The starting design is a helical minibinder of 90 residues, modelled against a probable transaldolase from Clostridioides difficile.

Target sequence: MRFFIDTANIEEIKEANDLGVICGVTTNPSLIAKEGRDFIEVVKEISEIVDGPISAEVISLEHKGMIEEAEKLSKIHKNIVIKIPMTAEGLKAVKVLSSKGIKTNVTLIFSAGQALLAARAGATYVSPFVGRLDDISQNGLDLIEEIVDIFSVNSIEAQIIVASVRNPIHVLQAARMGADIATVPLKVINQMIKHPLTDKGIDSFMKDWEGASLKL

Starting sequence: GDEFYRELMEVVRRIEAGDPSATSTEAAERRLRRVLRYARYLRYVWRRIERGEDAGVSAYSRRQVAVHRAKGVTLADLNRMIRAMEEALQ

Folding the sequences together gives this model.
Amino acid sequence: MRFFIDTANIEEIKEANDLGVICGVTTNPSLIAKEGRDFIEVVKEISEIVDGPISAEVISLEHKGMIEEAEKLSKIHKNIVIKIPMTAEGLKAVKVLSSKGIKTNVTLIFSAGQALLAARAGATYVSPFVGRLDDISQNGLDLIEEIVDIFSVNSIEAQIIVASVRNPIHVLQAARMGADIATVPLKVINQMIKHPLTDKGIDSFMKDWEGASLKL
Amino acid sequence: GDEFYRELMEVVRRIEAGDPSATSTEAAERRLRRVLRYARYLRYVWRRIERGEDAGVSAYSRRQVAVHRAKGVTLADLNRMIRAMEEALQ
Repeated sequence: MRFFIDTANIEEIKEANDLGVICGVTTNPSLIAKEGRDFIEVVKEISEIVDGPISAEVISLEHKGMIEEAEKLSKIHKNIVIKIPMTAEGLKAVKVLSSKGIKTNVTLIFSAGQALLAARAGATYVSPFVGRLDDISQNGLDLIEEIVDIFSVNSIEAQIIVASVRNPIHVLQAARMGADIATVPLKVINQMIKHPLTDKGIDSFMKDWEGASLKL
Repeated sequence: GDEFYRELMEVVRRIEAGDPSATSTEAAERRLRRVLRYARYLRYVWRRIERGEDAGVSAYSRRQVAVHRAKGVTLADLNRMIRAMEEALQ
């Protein structure tokens, strides 16, 4: 499983990139707005830090506006992927952008039918949401497994980006299922790093080293 | 029936032979990523079937496990093939 970071915060992207564990970035309008910076400037700066797919989301709700915004955003860098919400207008935009060789990521997917339609419209990526389904007493990981199975049966090449990730269990279970990518907040990366036995082991080794009165 | 098995064997054979056509184009890379994804899911399903934890496994994926077993593929072979595809994408 490959990892993207889900943020528009440059310091978080630098931190995750320095760990060597990410190969792409996903943003959304809420994440961009939270930073209080110019959208084009943020996306350009991200492109200078991470060498891999960078999702930037259109704001228009109508396919003609989505296409105009997508063409502007795609010129920023070769790694830009146009993030488009799962709607009828979104699918119209995906079809046109795909015909132009512009890569797309269809977001706000909550059902396998939505994923299948997005893939058939020509999406490069589909982004099913796990945590938001869990919030309404639905098993979001069951959606991931269903999409992996349907895409396999139908020989679909669109890649699956597991999104709305809240915890390491979401990551590990989706990885076991063979999902292509997880996009994760820095918090979840940090949770996956930590283990109490790692900390105890370090403390034990440092205590033994100090007791031996050795130096490097 | 055995279309995925044949595709998996073909892709892995090209990789193990050092054939640059396995990854030399964007289309070849997309095919390799698709094959890798289902190979990983097949491994996941296969392990569940072996543990008796397979209530939710589709009829198609059960058949794919049976097809690969009948061809003499083991879970160890599948793991080796998955690793070869992962290395080719590095």

Binder helix 3 supplies most of the interface. Its R37 lies against target F151 and I160, forms a salt bridge with D180 and hydrogen-bonds to the backbone of I156 and A158. On one side, binder R30 and R34 meet the target loop around E157. On the other, binder Y41, Y44 and R48 face a helical surface bearing E145, D149 and M177. Binder S58, in a loop, and Y60 and S61, in helix 4, extend the interface along target D149 and V153.

All structures and effects come from comparing computed models, not from measurements.

## Candidate 1: R33F+V57L

R33F+V57L leaves predicted binding about the same. In helix 3, phenylalanine removes a positive charge near target R2 and rests against R2 and Q159, while the loop leucine only grazes target E145. Relieving the apparent repulsion brings no net gain in this pair, and the starting design remains the current lead.

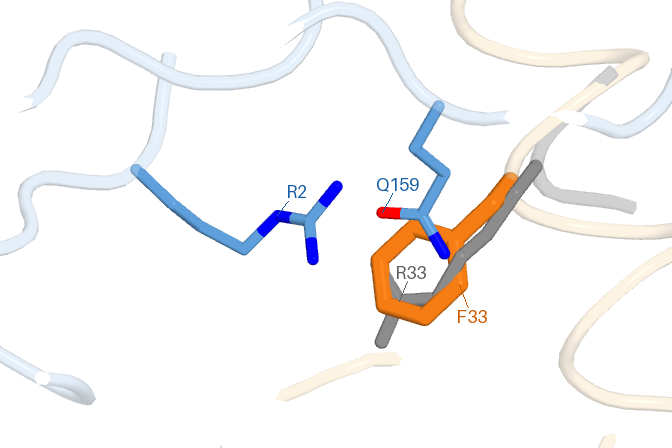
R33F beside target R2 and Q159, with the old side chain gray, the new one orange and target residues blue. Only one of the repeated predictions is pictured each time, with dashes for its possible hydrogen bonds; the text counts only contacts that most of the models share.

## Candidate 2: R37W

With R37W, predicted binding is far weaker, and the binder can no longer be placed reliably. Tryptophan probably cannot replace arginine's combination of a charge for target D180 and hydrogen-bond donors for the nearby backbone.

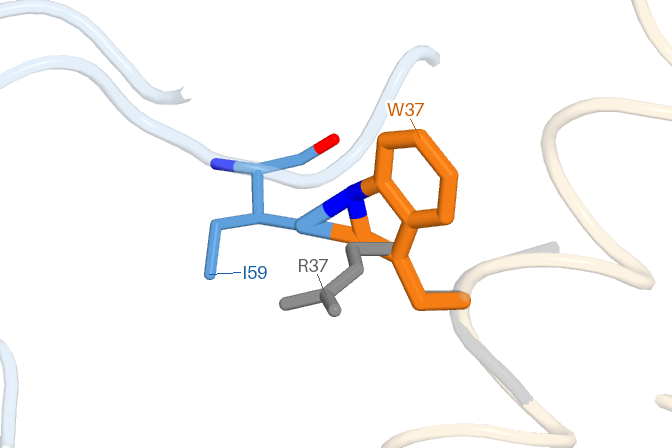
R37W with target I59, the old binder overlaid on the new pose.

## Candidate 3: R30A

R30A is expected to hurt. The helix 3 arginine lies along target E157 and forms a salt bridge with it, whereas alanine is uncharged and scarcely reaches it.

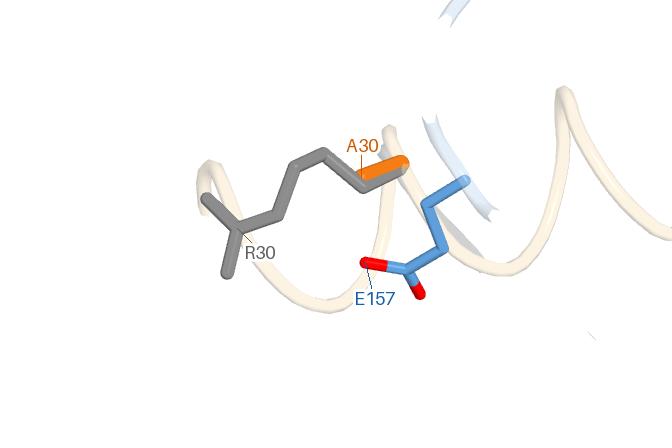
R30A beside target E157.

## Candidate 4: Y41R+Y60F

Y41R+Y60F is a far poorer predicted binder. R41 gains salt bridges to target E145 and D149, and F60 keeps the contact with V153, but neighbouring helix 3 residues lose their packing against S152, G178 and M177. Matching charges may not compensate for a looser fit, although neither change is tested alone.

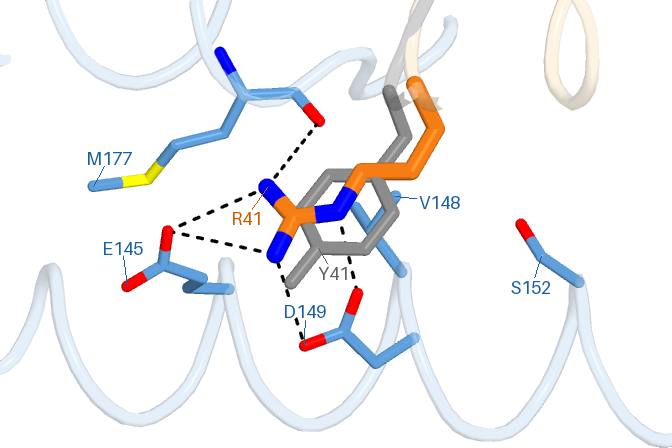
Y41R among target E145, V148, D149, S152 and M177.

## Candidate 5: E26D

E26D is predicted to be tolerated, without displacing the current lead. The shorter acid in helix 3 loses the salt bridge to target K103, suggesting that this peripheral pairing contributes little.

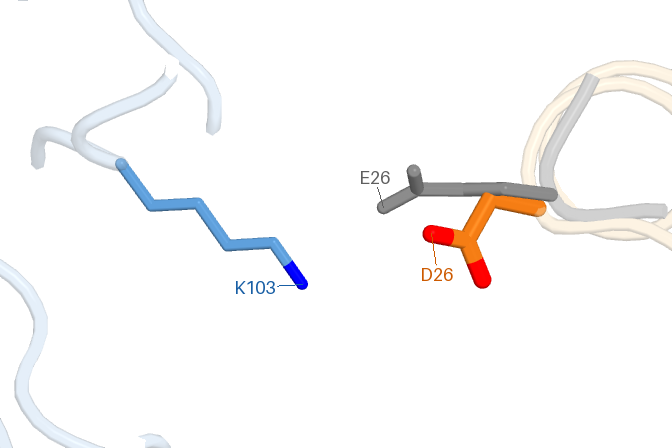
E26D with target K103.

## Candidate 6: R30K

Predicted binding is weaker with R30K. Lysine keeps the charge but makes only glancing contact with target E157, and a new salt bridge from binder R34 to E157 does not make up the difference. Taken with R30A, this suggests that arginine's reach and broad guanidinium group matter here.

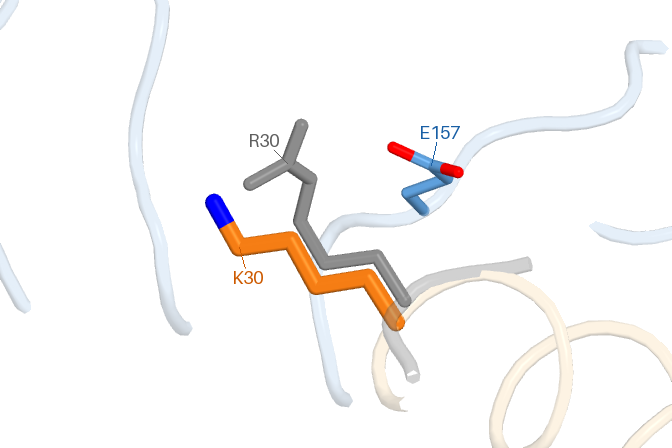
R30K beside target E157.

## Candidate 7: R34W

R34W is expected to help, and it becomes the current lead. The helix 3 arginine rests on target S155, I156 and E157. Tryptophan still covers S155 and E157 and adds hydrogen bonding to the backbone of F151 and S152, while binder R31 gains a salt bridge to E157. These gains plausibly outweigh the contacts binder Y41 loses with E145 and M177.

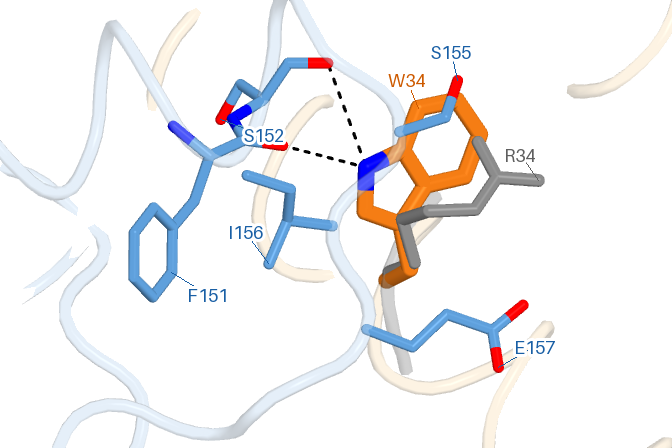
R34W with target F151, S152, S155, I156 and E157.

## Candidate 8: R33W+S61K

R33W+S61K makes little difference to predicted binding and is not kept. W33 lies against target R2 without arginine's like charge, and K61 turns a marginal contact with target D149 into a salt bridge. Both look favorable, so the contacts do not explain the lack of gain.

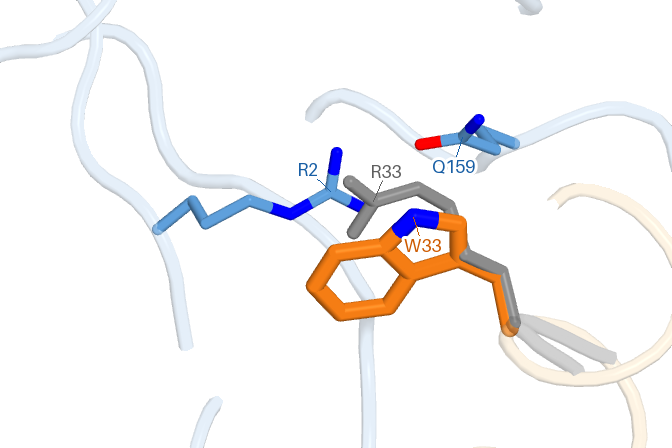
R33W with target R2 and Q159.

## Candidate 9: W34R+Y38S

W34R+Y38S is a better predicted binder and takes over as the current lead. The restored R34 again rests on target S155, I156 and E157. One helical turn along, serine hydrogen-bonds to target S152, where tyrosine only packed, and binder Y41 regains E145 and M177.

This design differs from the start only by Y38S, so that change accounts for its advantage over the start. A small polar side chain may fit against S152 more easily than a bulky ring.

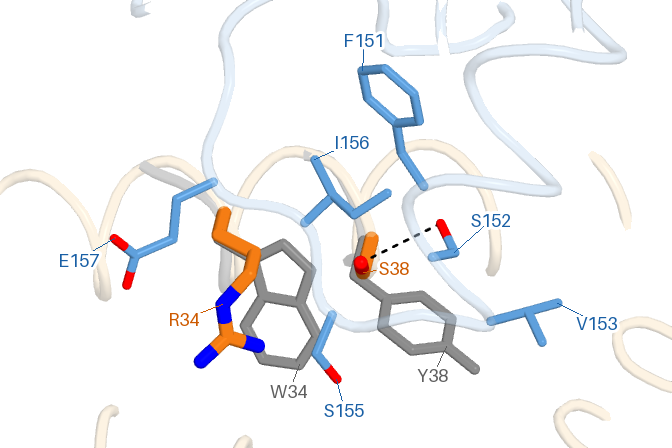
W34R+Y38S with target F151, S152, V153 and S155 to E157.

## Candidate 10: A22V+R33F

Predicted binding holds steady with A22V+R33F, and the current lead stays. Position 22, in helix 2, has no lasting target contact as either residue. F33 keeps the packing against target R2 without the like charge, again with no evident benefit.

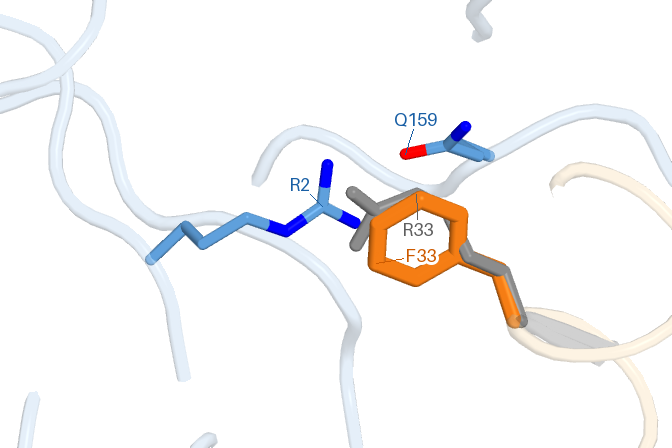
R33F with target R2 and Q159.

## Candidate 11: R31Y

R31Y is predicted to be neutral and is not carried forward. Arginine and tyrosine alike only brush target E157, so this helix 3 position appears to matter little in the current lead.

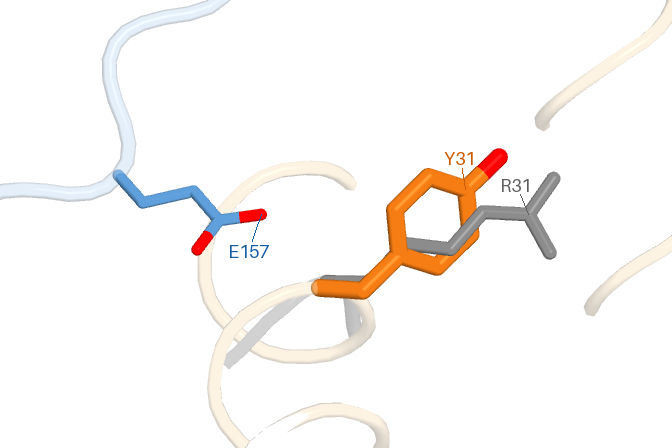
R31Y near target E157.

## Candidate 12: Y60A

Y60A is predicted to be damaging. The helix 4 tyrosine covers target S152 and V153, while alanine hardly reaches V153. The likely cost is lost packing over this small, partly hydrophobic patch.

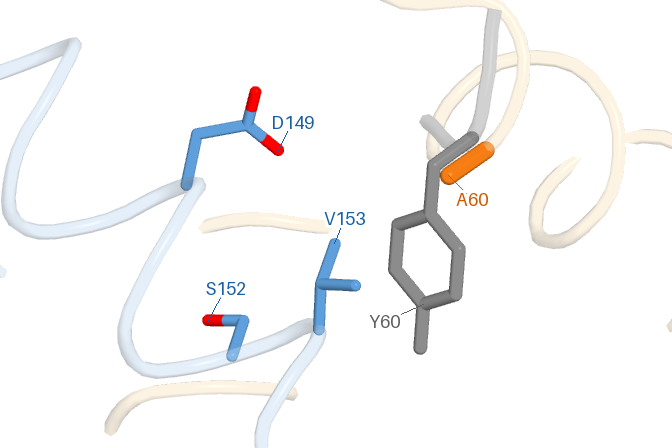
Y60A with target D149, S152 and V153.

## Candidate 13: S38H+Y60V

S38H+Y60V gives a poorer predicted binder. Histidine stays on target S152, packing against it and bonding to its backbone, while V60 retains V153 but loses S152. This candidate alone cannot separate the two effects.

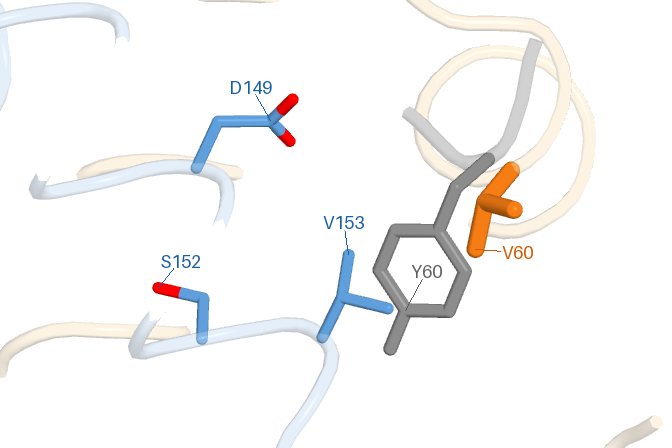
Y60V with target D149, S152 and V153.

## Candidate 14: Y60V

Y60V alone weakens predicted binding, so it could account for the preceding result. Valine suits the hydrophobic target V153 but seems too short to cover S152 as the tyrosine ring does.

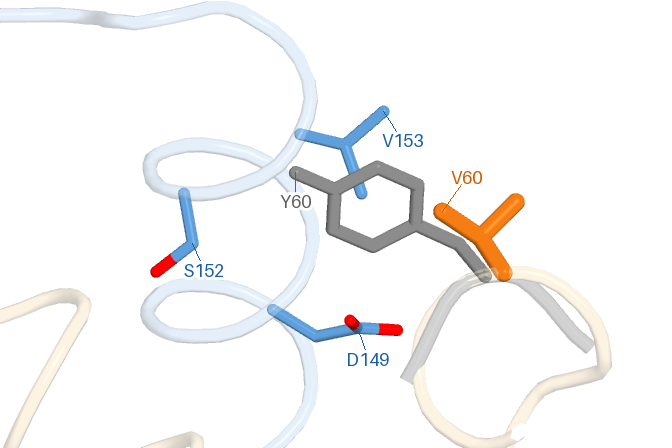
Y60V beside target D149, S152 and V153.

## Candidate 15: R33F+Y60P

R33F+Y60P is predicted to be tolerated, leaving the current lead in place. F33 contacts target R2 and Q159, and proline, like valine, keeps V153 but loses S152. The contacts do not explain why this pair escapes the penalty of Y60V, but an aromatic ring at position 60 is evidently not always required.

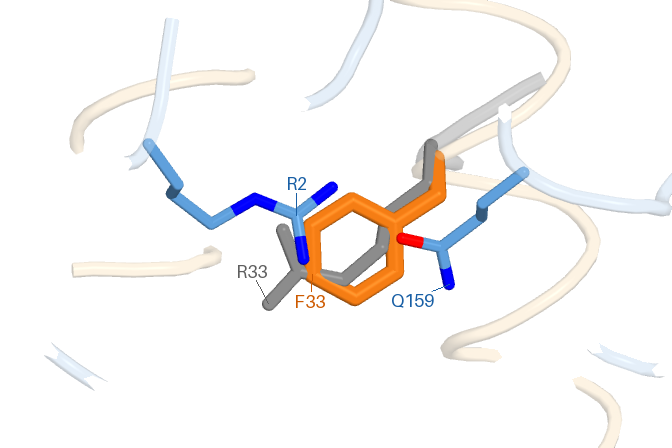
R33F beside target R2 and Q159.

## Candidate 16: E3A+S61A

Predicted binding is slightly stronger with E3A+S61A, which becomes the current lead. Position 3, in helix 1, makes no stable target contact before or after. A61 gives up serine's hydrogen bond to target D149, while binder Y41 switches its hydrogen bond from E145 to D149 and binder Y44 takes up E145. This rearrangement may underlie the small gain, but neither change can be credited alone.

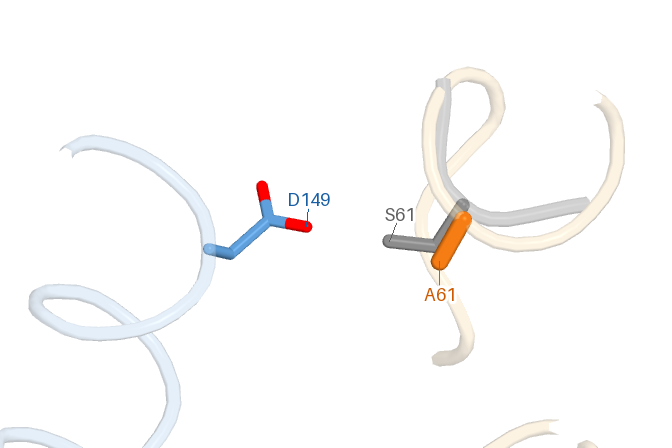
S61A beside target D149.

## Candidate 17: Y60V+A61F

Y60V+A61F is expected to hurt slightly. In the current lead, Y60 both covers target S152 and hydrogen-bonds to its backbone, and valine does neither. F61 settles against S152 and V153, perhaps replacing part of the lost packing.

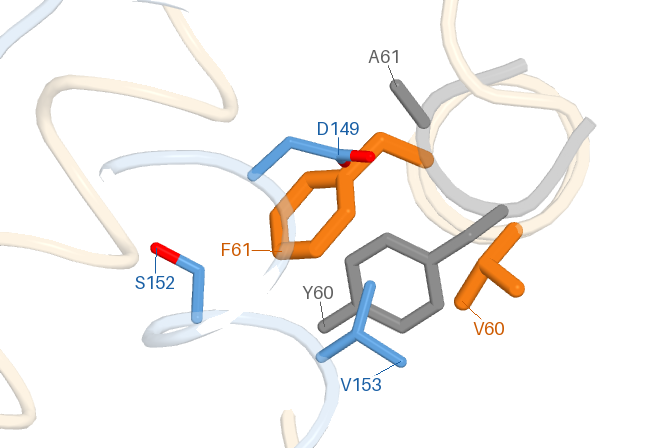
Y60V+A61F with target D149, S152 and V153.

## Candidate 18: Y60V+E87R

With Y60V+E87R, predicted binding is weaker. V60 again keeps only target V153, and position 87, in helix 5, has no persistent target contact with either charge. The result is consistent with the cost of Y60V alone.

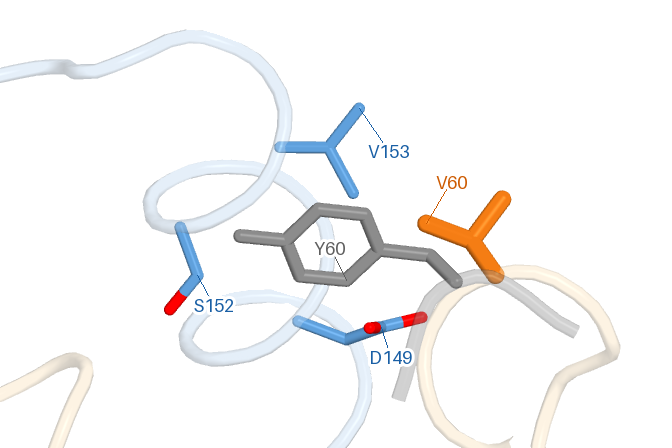
Y60V near target D149, S152 and V153.

## Candidate 19: R37I+Y44F

R37I+Y44F is predicted to be severely damaging, and the model finds no dependable placement for the binder. Isoleucine cannot reproduce arginine's bonds to target D180 and the loop backbone, and phenylalanine lacks the hydroxyl that bonds to target E145. Given R37W, losing the arginine is the likelier cause, though Y44F is not tested separately.

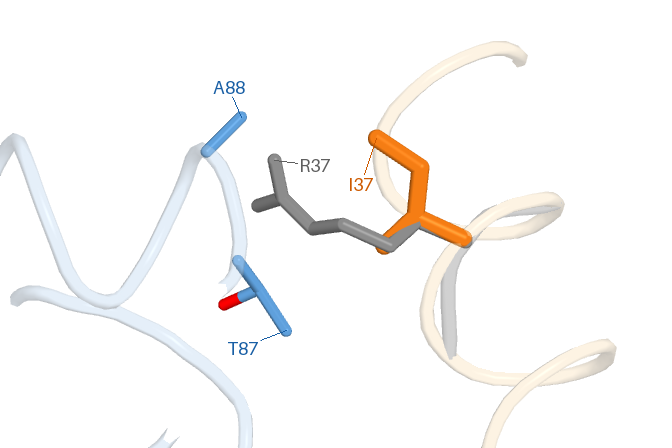
R37I with target T87 and A88, the old binder overlaid on the new pose.

## The final design

The best design overall is candidate 16, which carries E3A+Y38S+S61A relative to the start. It is a far better predicted binder than the starting design, and its interface is modelled with confidence.

Final sequence: GDAFYRELMEVVRRIEAGDPSATSTEAAERRLRRVLRSARYLRYVWRRIERGEDAGVSAYARRQVAVHRAKGVTLADLNRMIRAMEEALQ

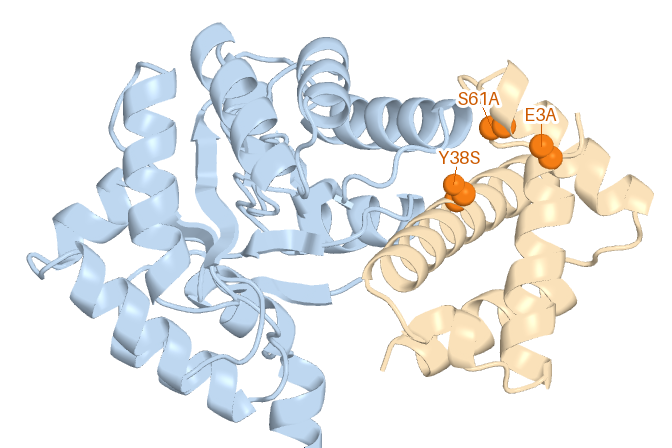
The whole final complex, with the target pale blue, the binder pale orange and side chains that differ from the start as orange spheres.

## What the target wants from a binder

Above all, the predictions favor arginine at binder position 37, where it pairs with target D180 and bonds to the backbone of I156 and A158. They also favor arginine over lysine or alanine at 30, facing target E157, and a small hydrogen-bonding serine over tyrosine at 38, facing S152. Position 34 accommodates arginine or tryptophan against the target loop. Tryptophan is preferred alongside Y38 but is untested with S38.

Tyrosine is the best-supported choice at binder position 60, covering target S152 and V153. The final design also keeps tyrosines at 41 and 44, which combine packing with hydrogen bonds to target D149 and E145, although their individual contributions are not isolated. Binder positions 26, 31, 33 and 61 appear more permissive.

The predictions argue against replacing binder R37 or R30, shrinking Y60 to alanine or valine, or combining Y41R with Y60F. An added salt bridge or a removed like charge does not by itself ensure stronger predicted binding on this surface.